Side-chain swaps in a minibinder against an adenine-specific DNA methyltransferase

The target was a site-specific, adenine-specific DNA methyltransferase from Gammaproteobacteria, or possibly one domain of it. The binder was a helical protein of 87 residues.

Target sequence: MIDLHYTPSELAQTMIACVPENFVPQSIADFSAGEGSLLNEAEKYWPYASIYANDLSKKNARLIASLNKKWCVSCSDFLKLSSHRSTKFSQKKQSIDLVLLNPPFSERGRKGTIWPDLIGVKSGLALAFVYLSLKYLSKDGYLFAILPNGSLASERDEQGWNLINKNYNVEIVSGNCMRIFKSAVARTSIVKITYKQSRSPIIYNSEVKTETPKALIKRGQVQMHAIKACDNGLPLIHTTQLINGEIILNHPYEKVFSRVSIKGPALLFPRVGMITPGKICVLEKDEAVTLSDCVLAIETHDIHRSRSIRDYALKNWQQFHKLYDGTGAKYITLKKANAFFERAMNSIQ

Starting binder: MSKKLDKKSYNRYISLTISYYEDYSEFGEEELKNYSLEQLKSILKGFQDIKNNNPKALKVMKDKGKSDLDGFEKAIKKRIKELEKKS

Structure prediction before any mutation:
């Protein structure tokens, strides 16, 4: 495998764009990492994730380790299962949430690559990497691979695909990608591979949810164009009071009438408008306020939990920021907000 | 209501209306129970303004939801009527 291919920045960006927007991996691996382009792009989106890199080239492994001190970098022949025992990923069977591959492609040789644990099974080199990488994939994980178009339809790889399809769903999620291979351009596709789901594994989430408080999005209801000042009312918080991570209560903004209150400790963030890190604020005091219809809240009733889910959003800014969508003023849906902060709550326990 | 708003406030109001429709499409009529009478009247007015005067926003709503815009309008009117019986 001396002719390894490196993923251009465009292929890396294209692959990462195929990852579901609300998916938040805790671990990411590339078992043919090269110079680390896929993992570098992934780290921009999931900087908290544990990153595992492997490459056959000692030069590549040393380079990516020197540039990425937090990564778990190994140098092994991934096609030899016995070499996995000494790697930093040796204990990660069925536990990597996101596997990203730009595997080496085989030449037009007559020999296939032996699948080391299945007698009589051979494939092209790229599919052999996919097969071995699937041993590390978690049950809810995604594997994305850049594969030559010939691998997707060839008789050489048909047996291997049939075996994979027994337990996995394989989906082409992007076609017509270009990759340089030995001074020729190869047409490639990006495939997504996931475990086939039976209908049975809903029990896991139910057990976790009974111990972990769910994020409960509370909606602001005060319309800024129809404010009713009220001396006995509640302090109003609108997006303009969310500044540099602080909540600014100005005397010119009077108490307002509202039937909806929220009580700190709570996380406050915009429903509509420009989203920046400074707009994600913690209401620290056990006091009642009311919100404009442009503000959402999570009433944690716990200052440490409120700070932790704020820190989670800031640590995962690219994933959070992408939840805001729209052709005019950006907004977030309750479905997207609930999904994100439910993961945040679960991750801090 | 839309004529009295500056451009930025109007654009925010339109985005809020679209977001309410998306939440309705996801959670159904139960979502509308989370809104006050005044807010529901504002949502209804915003939706009717989009239908009559903002074909670009209307197309966005059609693309984003279940394409049940009539159902959305009917559900809001029903909830408004329920709340008005109290007052």
């Amino acid at each position: 495998m001396i002719d390894l291919h490196y993923t251009p920045s465009e292929l890396a960006q294209t692959m990462i764009a195929c990852v579901p927007e609300n998916f938040v991996p805790q671990s990411i691996a590339d078992f043919s990492a090269g110079e680390g382009s896929l993992l570098n792009e992934a780290e921009k989106y999931w900087p908290y994730a544990s990153i595992y890199a492997n490459d056959l080239s000692k030069k590549n492994a040393r380079l990516i380790a020197s540039l990425n001190k937090k990564w778990c970098v190994s140098c092994s022949d991934f096609l030899k299962l016995s070499s996995h025992r000494s790697t930093k990923f040796s204990q990660k069977k069925q536990s990597i949430d996101l596997v990203l591959l730009n595997p080496p492609f085989s030449e037009r040789g007559r020999k296939g690559t032996i699948w080391p644990d299945l007698i009589g099974v051979k494939s092209g080199l790229a599919l052999a990497f996919v097969y071995l990488s699937l041993k590390y994939l978690s049950k809810d994980g995604y594997l994305f691979a850049i594969l030559p178009n010939g691998s997707l339809a060839s008789e050489r790889d048909e047996q291997g695909w049939n075996l994979i399809n027994k337990n996995y769903n394989v989906e082409i999620v992007s076609g017509n990608c270009m990759r340089i291979f030995k001074s020729a351009v190869a047409r490639t596709s990006i495939v997504k591979i996931t475990y086939k789901q039976s209908r049975s594994p809903i029990i896991y989430n139910s057990e976790v949810k009974t111990e972990t408080p769910k994020a409960l999005i509370k909606r602001g209801q005060v319309q800024m164009h129809a404010i009713k000042a009220c001396d006995n009312g509640l302090p109003l918080i609108h997006t303009t009071q969310l500044i540099n991570g602080e909540i600014i209560l100005n005397h010119p903004y009077e108490k307002v009438f509202s039937r909806v209150s929220i009580k700190g400790p709570a996380l406050l963030f915009p429903r509509v408008g420009m989203i920046t890190p400074g707009k994600i604020c913690v209401l620290e005091k056990d006091e009642a306020v009311t919100l404009s219809d442009c503000v959402l809240a999570i009433e944690t009733h716990d200052i440490h939990r409120s700070r932790s889910i704020r820190d989670y959003a800031l640590k995962n800014w690219q994933q959070f920021h992408k939840l805001y969508d729209g052709t005019g003023a950006k907004y977030i849906t309750l479905k997207k907000a609930n999904a994100f902060f439910e993961r945040a709550m679960n991750s801090i326990q | 209501m839309s004529k009295k708003l500056d451009k930025k406030s109007y654009n925010r109001y339109i985005s809020l209306t679209i977001s309410y429709y998306e939440d309705y499409s996801e959670f159904g009529e139960e979502e509308l129970k989370n809104y006050s009478l005044e807010q529901l009247k504002s949502i209804l007015k915003g939706f009717q303004d989009i239908k009559n005067n903002n074909p670009k926003a209307l197309k966005v709503m059609k693309d984003k939801g279940k394409s049940d815009l009539d159902g959305f309008e009917k559900a809001i009117k029903k909830r408004i009527k329920e709340l008005e019986k109290k007052s």

The site consisted mostly of loops. Binder helix 1 lay against target Arg271, Val272 and the stretch from Ala329 to Lys335, while helices 2 and 3 and their connecting loop met the region from target Arg219 to Lys228. All structures were computer models, and the effects on binding were predicted from them rather than measured. Swaps always refer to the binder, and each variant was compared with the baseline, the best design up to that point.

1. D23I/E26L/E38R was predicted to be severely damaging. In the starting design, binder Asp23, Glu26 and Glu38 formed salt bridges with target Arg271, Lys335 and Lys228, respectively, and Asp23 also hydrogen-bonded to the backbone of target Leu334. The variant could not be placed reliably, plausibly because it no longer complemented this basic surface.

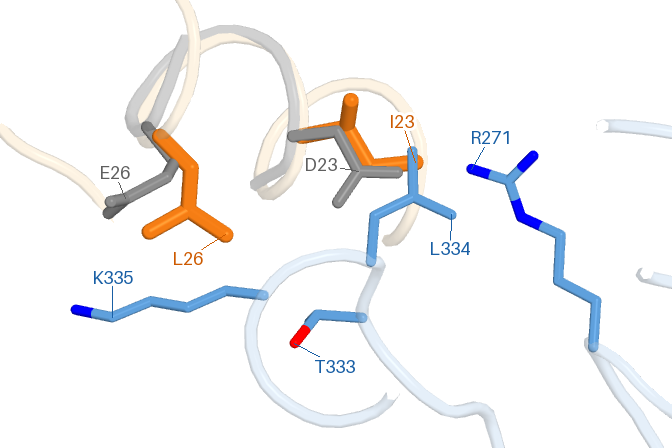
D23I and E26L are laid onto the earlier pose, with old side chains in gray, new ones in orange, and target Arg271, Thr333, Leu334 and Lys335 in blue. These views use one predicted model apiece and draw its polar contacts as dashes; some don't hold up in repeat predictions, and the text doesn't count them.

2. F27Y scored above the baseline and was carried forward. Phe27 in binder helix 1 had rested against target Lys335, and tyrosine kept that contact while also reaching Leu334. Retaining the ring and adding a hydroxyl may have given a fuller fit against this partly polar patch.

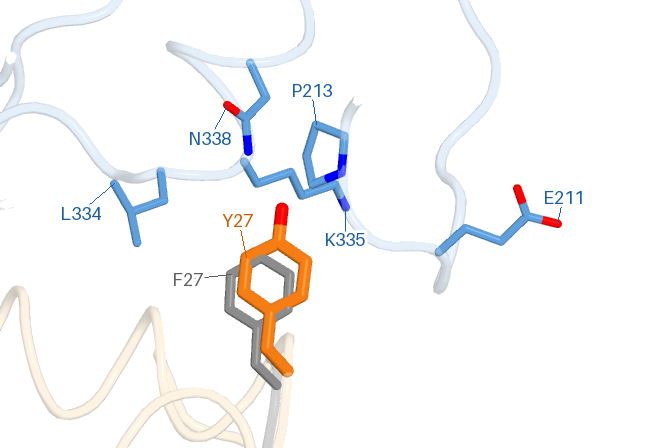
F27Y is shown with target Leu334, Lys335 and Asn338.

3. For N34E, the predicted effect was negative. Like asparagine, glutamate at this helix 2 position touched target Arg219 and made a backbone hydrogen bond to Gln221. However, the binder shifted: its Leu16 gained contact with target Arg271, while its Tyr35, Ser36 and Gln39 lost hydrogen bonds to the target. The cost may have come from this rearrangement, since the local contacts did not explain it.

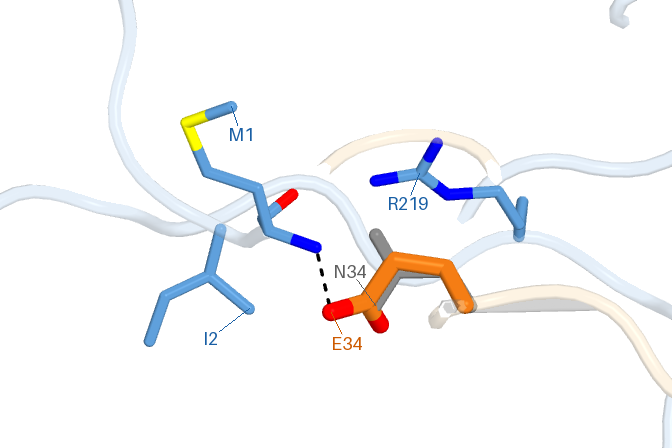
N34E appears near target Arg219, with the old binder laid onto the new pose.

4. S19M/D23V/K64E scored far below the baseline. Binder Ser19 and Asp23 had both engaged target Arg271, and Lys64 in helix 4 had paired with target Asp325. No dependable binding mode emerged. Methionine and valine could not supply the polar bonds to arginine, and glutamate may have repelled Asp325, but these effects could not be separated.

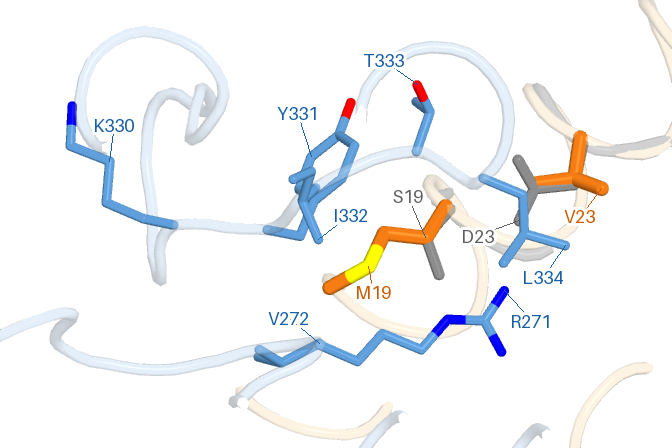
S19M and D23V are overlaid on the earlier pose beside target Arg271, Tyr331 and Leu334.

5. E31I/E38L/S42Q was predicted to diminish binding greatly. Binder Glu31 in helix 2 had formed a salt bridge with target Arg219. In helix 3, Glu38 had paired with target Lys228 and Ser42 had hydrogen-bonded to target Gln223. The variant's position was uncertain, suggesting that greasier or longer side chains collectively suited this polar region poorly.

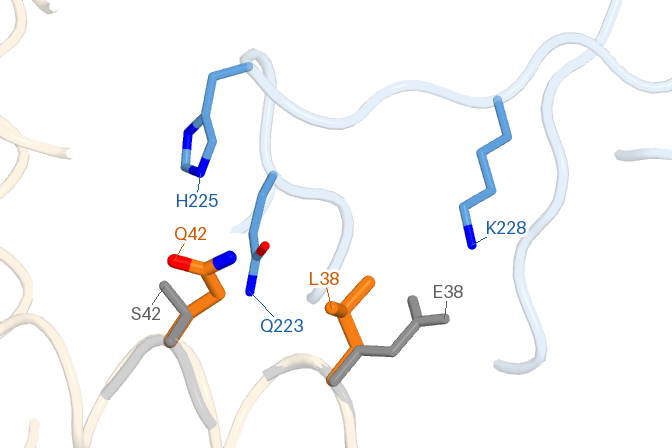
E38L and S42Q are set on the earlier pose near target Gln223, His225 and Lys228.

6. R12E/E22L/N34H was predicted to be advantageous and became the baseline, with Tyr27 retained. In helix 1, Glu12 touched target Val272 and Ala329, where arginine had touched Val272 and Cys294. Binder Leu22 gave up glutamate's hydrogen bond to target Tyr331 but still lay against Tyr331 and Thr333, a reasonable setting for a nonpolar side chain. Binder His34 preserved asparagine's contacts. The pose shifted, bringing binder Ser19 into a hydrogen bond with the backbone of target Ile332, while binder Tyr35 and Ser36 lost contacts. Helix 1 may have seated better, although no single swap could be credited.

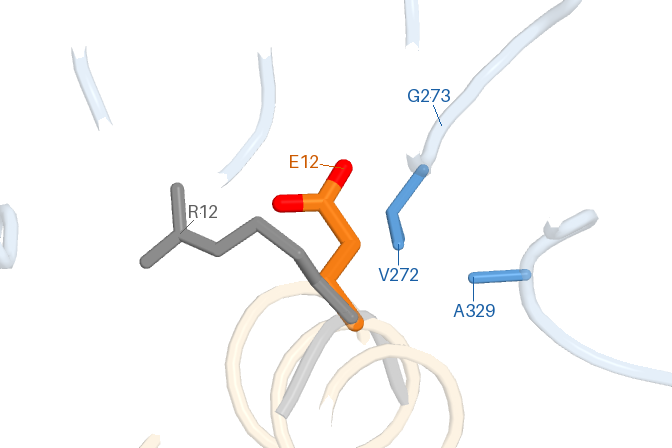
R12E is shown with target Val272, Gly273 and Ala329, the old binder laid onto the new pose.

7. The predicted effect of Y20L was strongly negative. Tyr20 in helix 1 had leaned on target Arg271, which leucine scarcely reached. New contacts from binder Asp23 and Tyr35 did not compensate. An aromatic ring offers a broad, electron-rich face to arginine, and its loss probably explained the result of this lone swap.

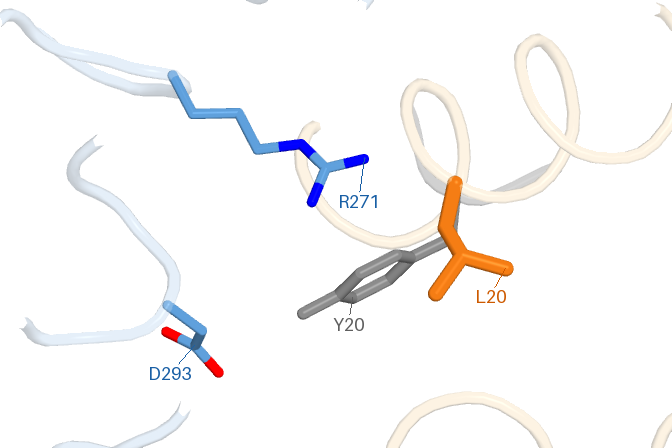
Y20L is shown beside target Arg271 and Asp293.

8. Y13Q/S36T/E38D scored below the baseline. Binder Tyr13 had made no lasting contact, and Gln13 only grazed target His225. Loop position 36 barely met target Gln221 before or after. The shorter Asp38 lost the salt bridge to target Lys228, and binder Gln39 lost its hydrogen bond to the backbone of target Gly220, so a looser hold by helix 3 was one possible cause.

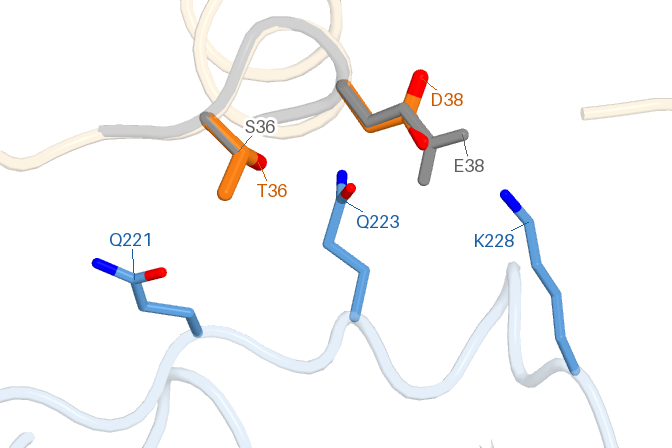
S36T and E38D appear with target Gln221, Gln223 and Lys228.

9. E26F was predicted to be highly damaging. Glu26 in helix 1 had lain against target Lys335 and paired with its charge. This swap alone left the binder without a credible placement, suggesting that a bulky, uncharged ring was a poor substitute for an acid beside that lysine.

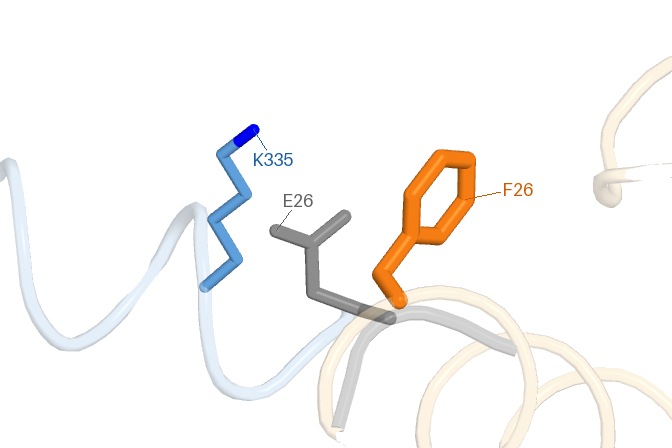
E26F is laid onto the earlier pose next to target Lys335.

10. E12D/D23Q/K86L scored far below the baseline. Binder Lys86 in helix 5 had no steady partner, whereas Glu12 touched target Val272 and Ala329, and Asp23 linked target Arg271 with the Leu334 backbone. The modelled complex was unreliable. The longer, neutral Gln23 was the likeliest cause, though it was not tested alone.

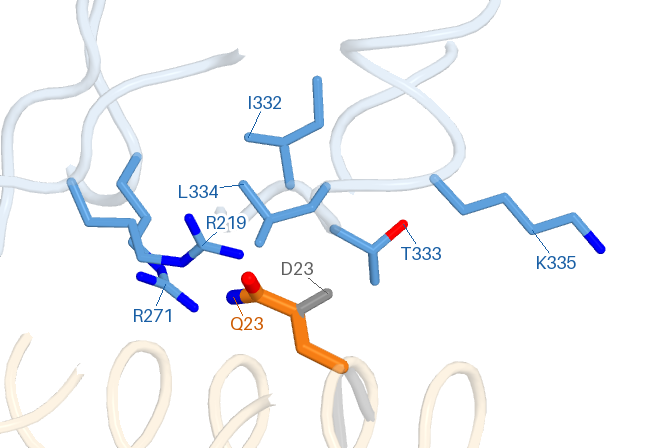
D23Q is overlaid on the earlier pose among target Arg271, Thr333 and Leu334.

11. For E12M/D23L/E26D, the predicted effect was sharply negative. All three helix 1 positions had touched the target, at Val272, Arg271 and Lys335 respectively, and no trustworthy new contacts could be assigned. Binder Asp26 kept its predecessor's charge, but Leu23 could form neither the salt bridge nor a side-chain hydrogen bond, which again cast suspicion on position 23.

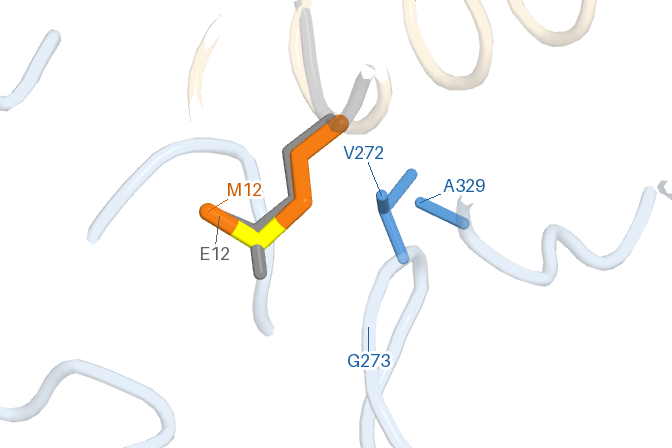
E12M is set on the earlier pose near target Val272, Gly273 and Ala329.

12. S15A/E26D/Q39T was predicted to boost binding, and all three swaps joined the baseline. Ala15 in helix 1 lost serine's hydrogen bond to the backbone of target Ala329 but nestled among Val272, Ala329 and Tyr331, surroundings suited to a methyl group. Binder Asp26 still touched target Lys335 without the salt bridge, so that bridge appeared dispensable. Thr39 in helix 3 hydrogen-bonded to target Gln221 and Gln223, replacing glutamine's bond to the Gly220 backbone. Binder Tyr35 also regained contact with target Arg219 and Arg271. The gain could be assigned only to the combination.

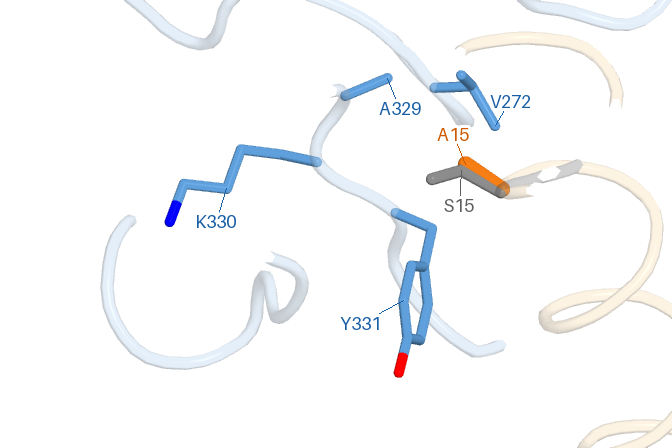
S15A is shown with target Val272, Ala329 and Tyr331, the old binder laid onto the new pose.

13. N11V/A15F/S19Y was predicted to diminish binding severely. Binder Asn11 had only brushed target Ala329, but Ala15 and Ser19 both sat against target Tyr331, with Ser19 also bonding to target Arg271 and the Ile332 backbone. The variant found no convincing orientation. Two large rings in place of small side chains probably crowded helix 1 away from the surface.

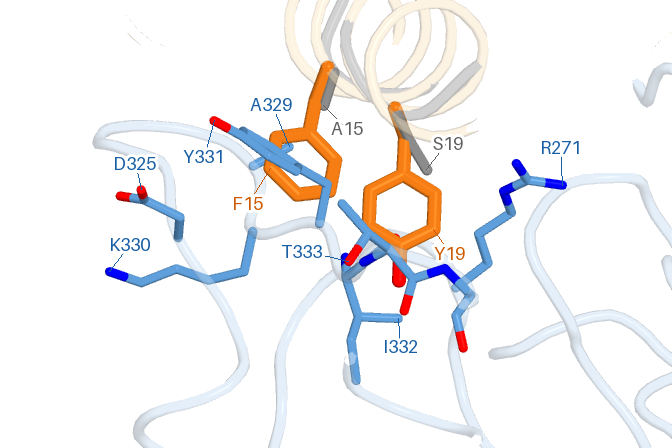
A15F and S19Y are laid onto the earlier pose beside target Arg271, Ala329, Tyr331 and Ile332.

14. D23N/Y27A/K64Y scored far below the baseline. The swaps removed the charges that had paired with target Arg271 and Asp325, along with the ring that had rested on target Lys335, and the binding mode became uncertain. Asparagine closely matches aspartate in shape, so the result was consistent with a need for charge at binder position 23, without proving it.

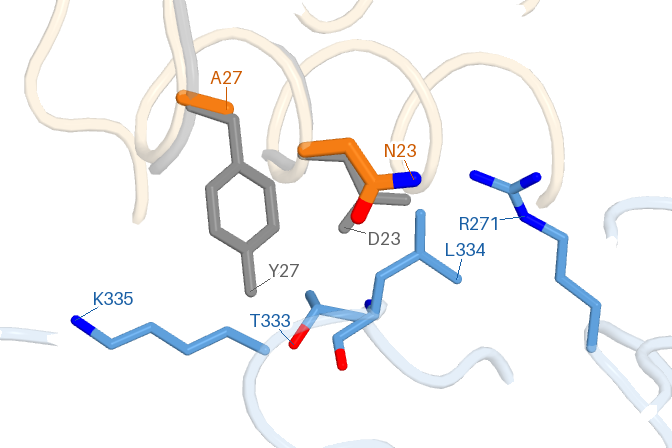
D23N and Y27A are overlaid on the earlier pose near target Arg271, Leu334 and Lys335.

15. L22E/Y27D/T39E was predicted to be very damaging. Binder Glu22 recovered the hydrogen bond to target Tyr331 but, unlike leucine, put a negative charge near target Asp325. Binder Asp27 hardly reached target Lys335. Binder Glu39 traded threonine's hydrogen bonds for a salt bridge with target Arg219, which lost its contacts with binder Glu31 and His34. Repulsion, lost packing and competition for the arginine may together have outweighed the new bonds.

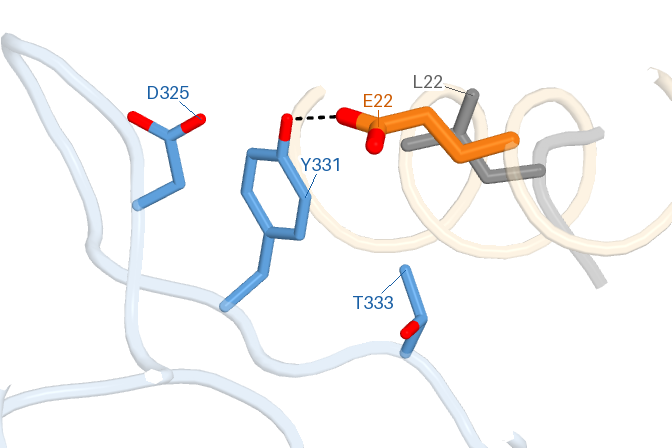
L22E is shown with target Asp325, Tyr331 and Thr333.

16. The predicted effect of D23P/D26E/Y27S was strongly negative. The binder lost both the acid that had engaged target Arg271 and the ring against target Lys335, and could not be positioned with confidence. Proline may also have distorted helix 1. Binder Glu26 was a less likely culprit, having been accommodated in earlier baselines.

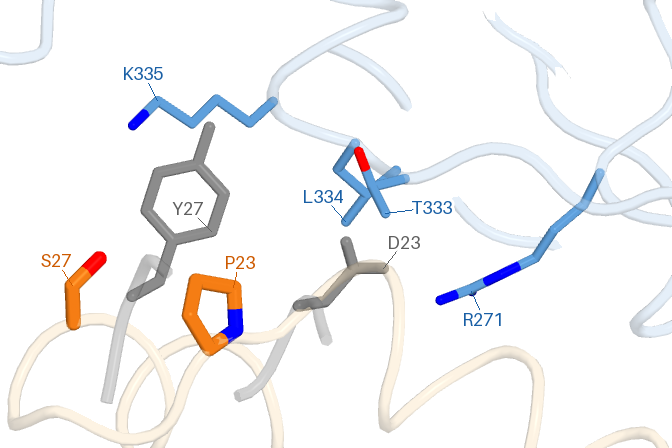
D23P and Y27S are set on the earlier pose beside target Arg271, Leu334 and Lys335.

17. H34M/E38D/K64Y scored below the baseline. Binder Met34 kept histidine's contacts with target Arg219 and Gln221, and position 38 remained at the fringe of the interface. The clearest change was at binder position 64, where tyrosine made no steady contact in place of lysine's salt bridge to target Asp325. That loss plausibly contributed, despite a new hydrogen bond from binder Tyr27 to target Asn338.

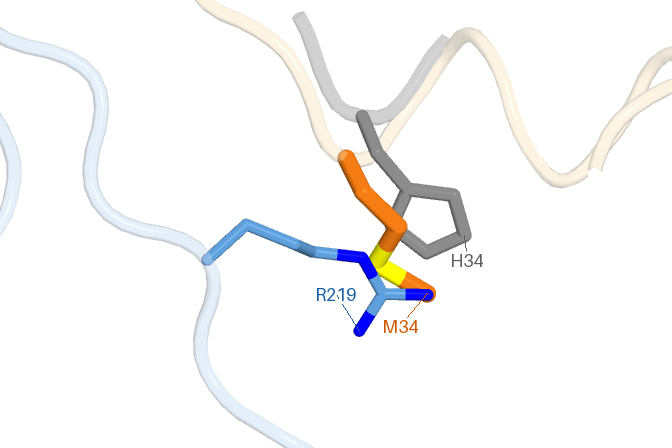
H34M is shown next to target Arg219.

The best design was variant 12, which carried R12E/S15A/E22L/E26D/F27Y/N34H/Q39T relative to the start. It scored far above the starting binder, and its interface was predicted with confidence.

Final binder: MSKKLDKKSYNEYIALTISYYLDYSDYGEEELKHYSLETLKSILKGFQDIKNNNPKALKVMKDKGKSDLDGFEKAIKKRIKELEKKS

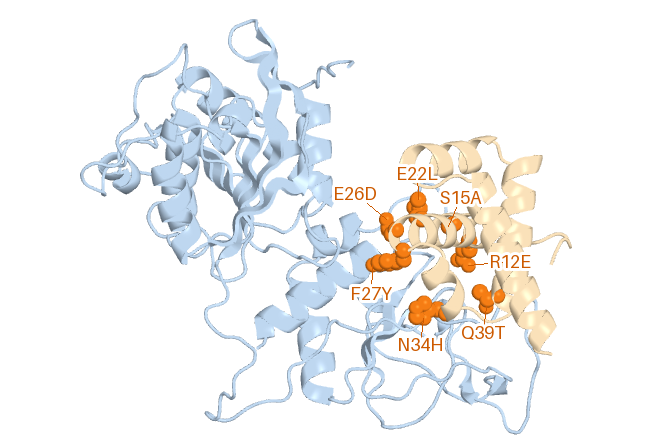
The whole final complex is shown with the target in pale blue, the binder in pale orange and the side chains that differ from the start as orange spheres.

The predictions favored an interface carried by binder helix 1 and centred on target Arg271, which was met by an acid at binder position 23, an aromatic ring at 20 and a small hydrogen-bonding serine at 19. Every variant lacking Asp23 fared far worse, although each also carried other swaps. Around this centre, the preferred binder covered target Val272 and Tyr331 with nonpolar Ala15, Leu16, Ile18 and Leu22, and offered target Lys335 an acid at 26 and tyrosine at 27. Polar support came from binder Glu31 at target Arg219, Thr39 at target Gln221 and Gln223, and Lys64 at target Asp325. Single swaps argued directly against leucine at 20, phenylalanine at 26 and glutamate at 34. Combined swaps suggested also avoiding bulky residues at 15 and 19, loss of the ring at 27, and removal of the charges at 23, 31 and 64.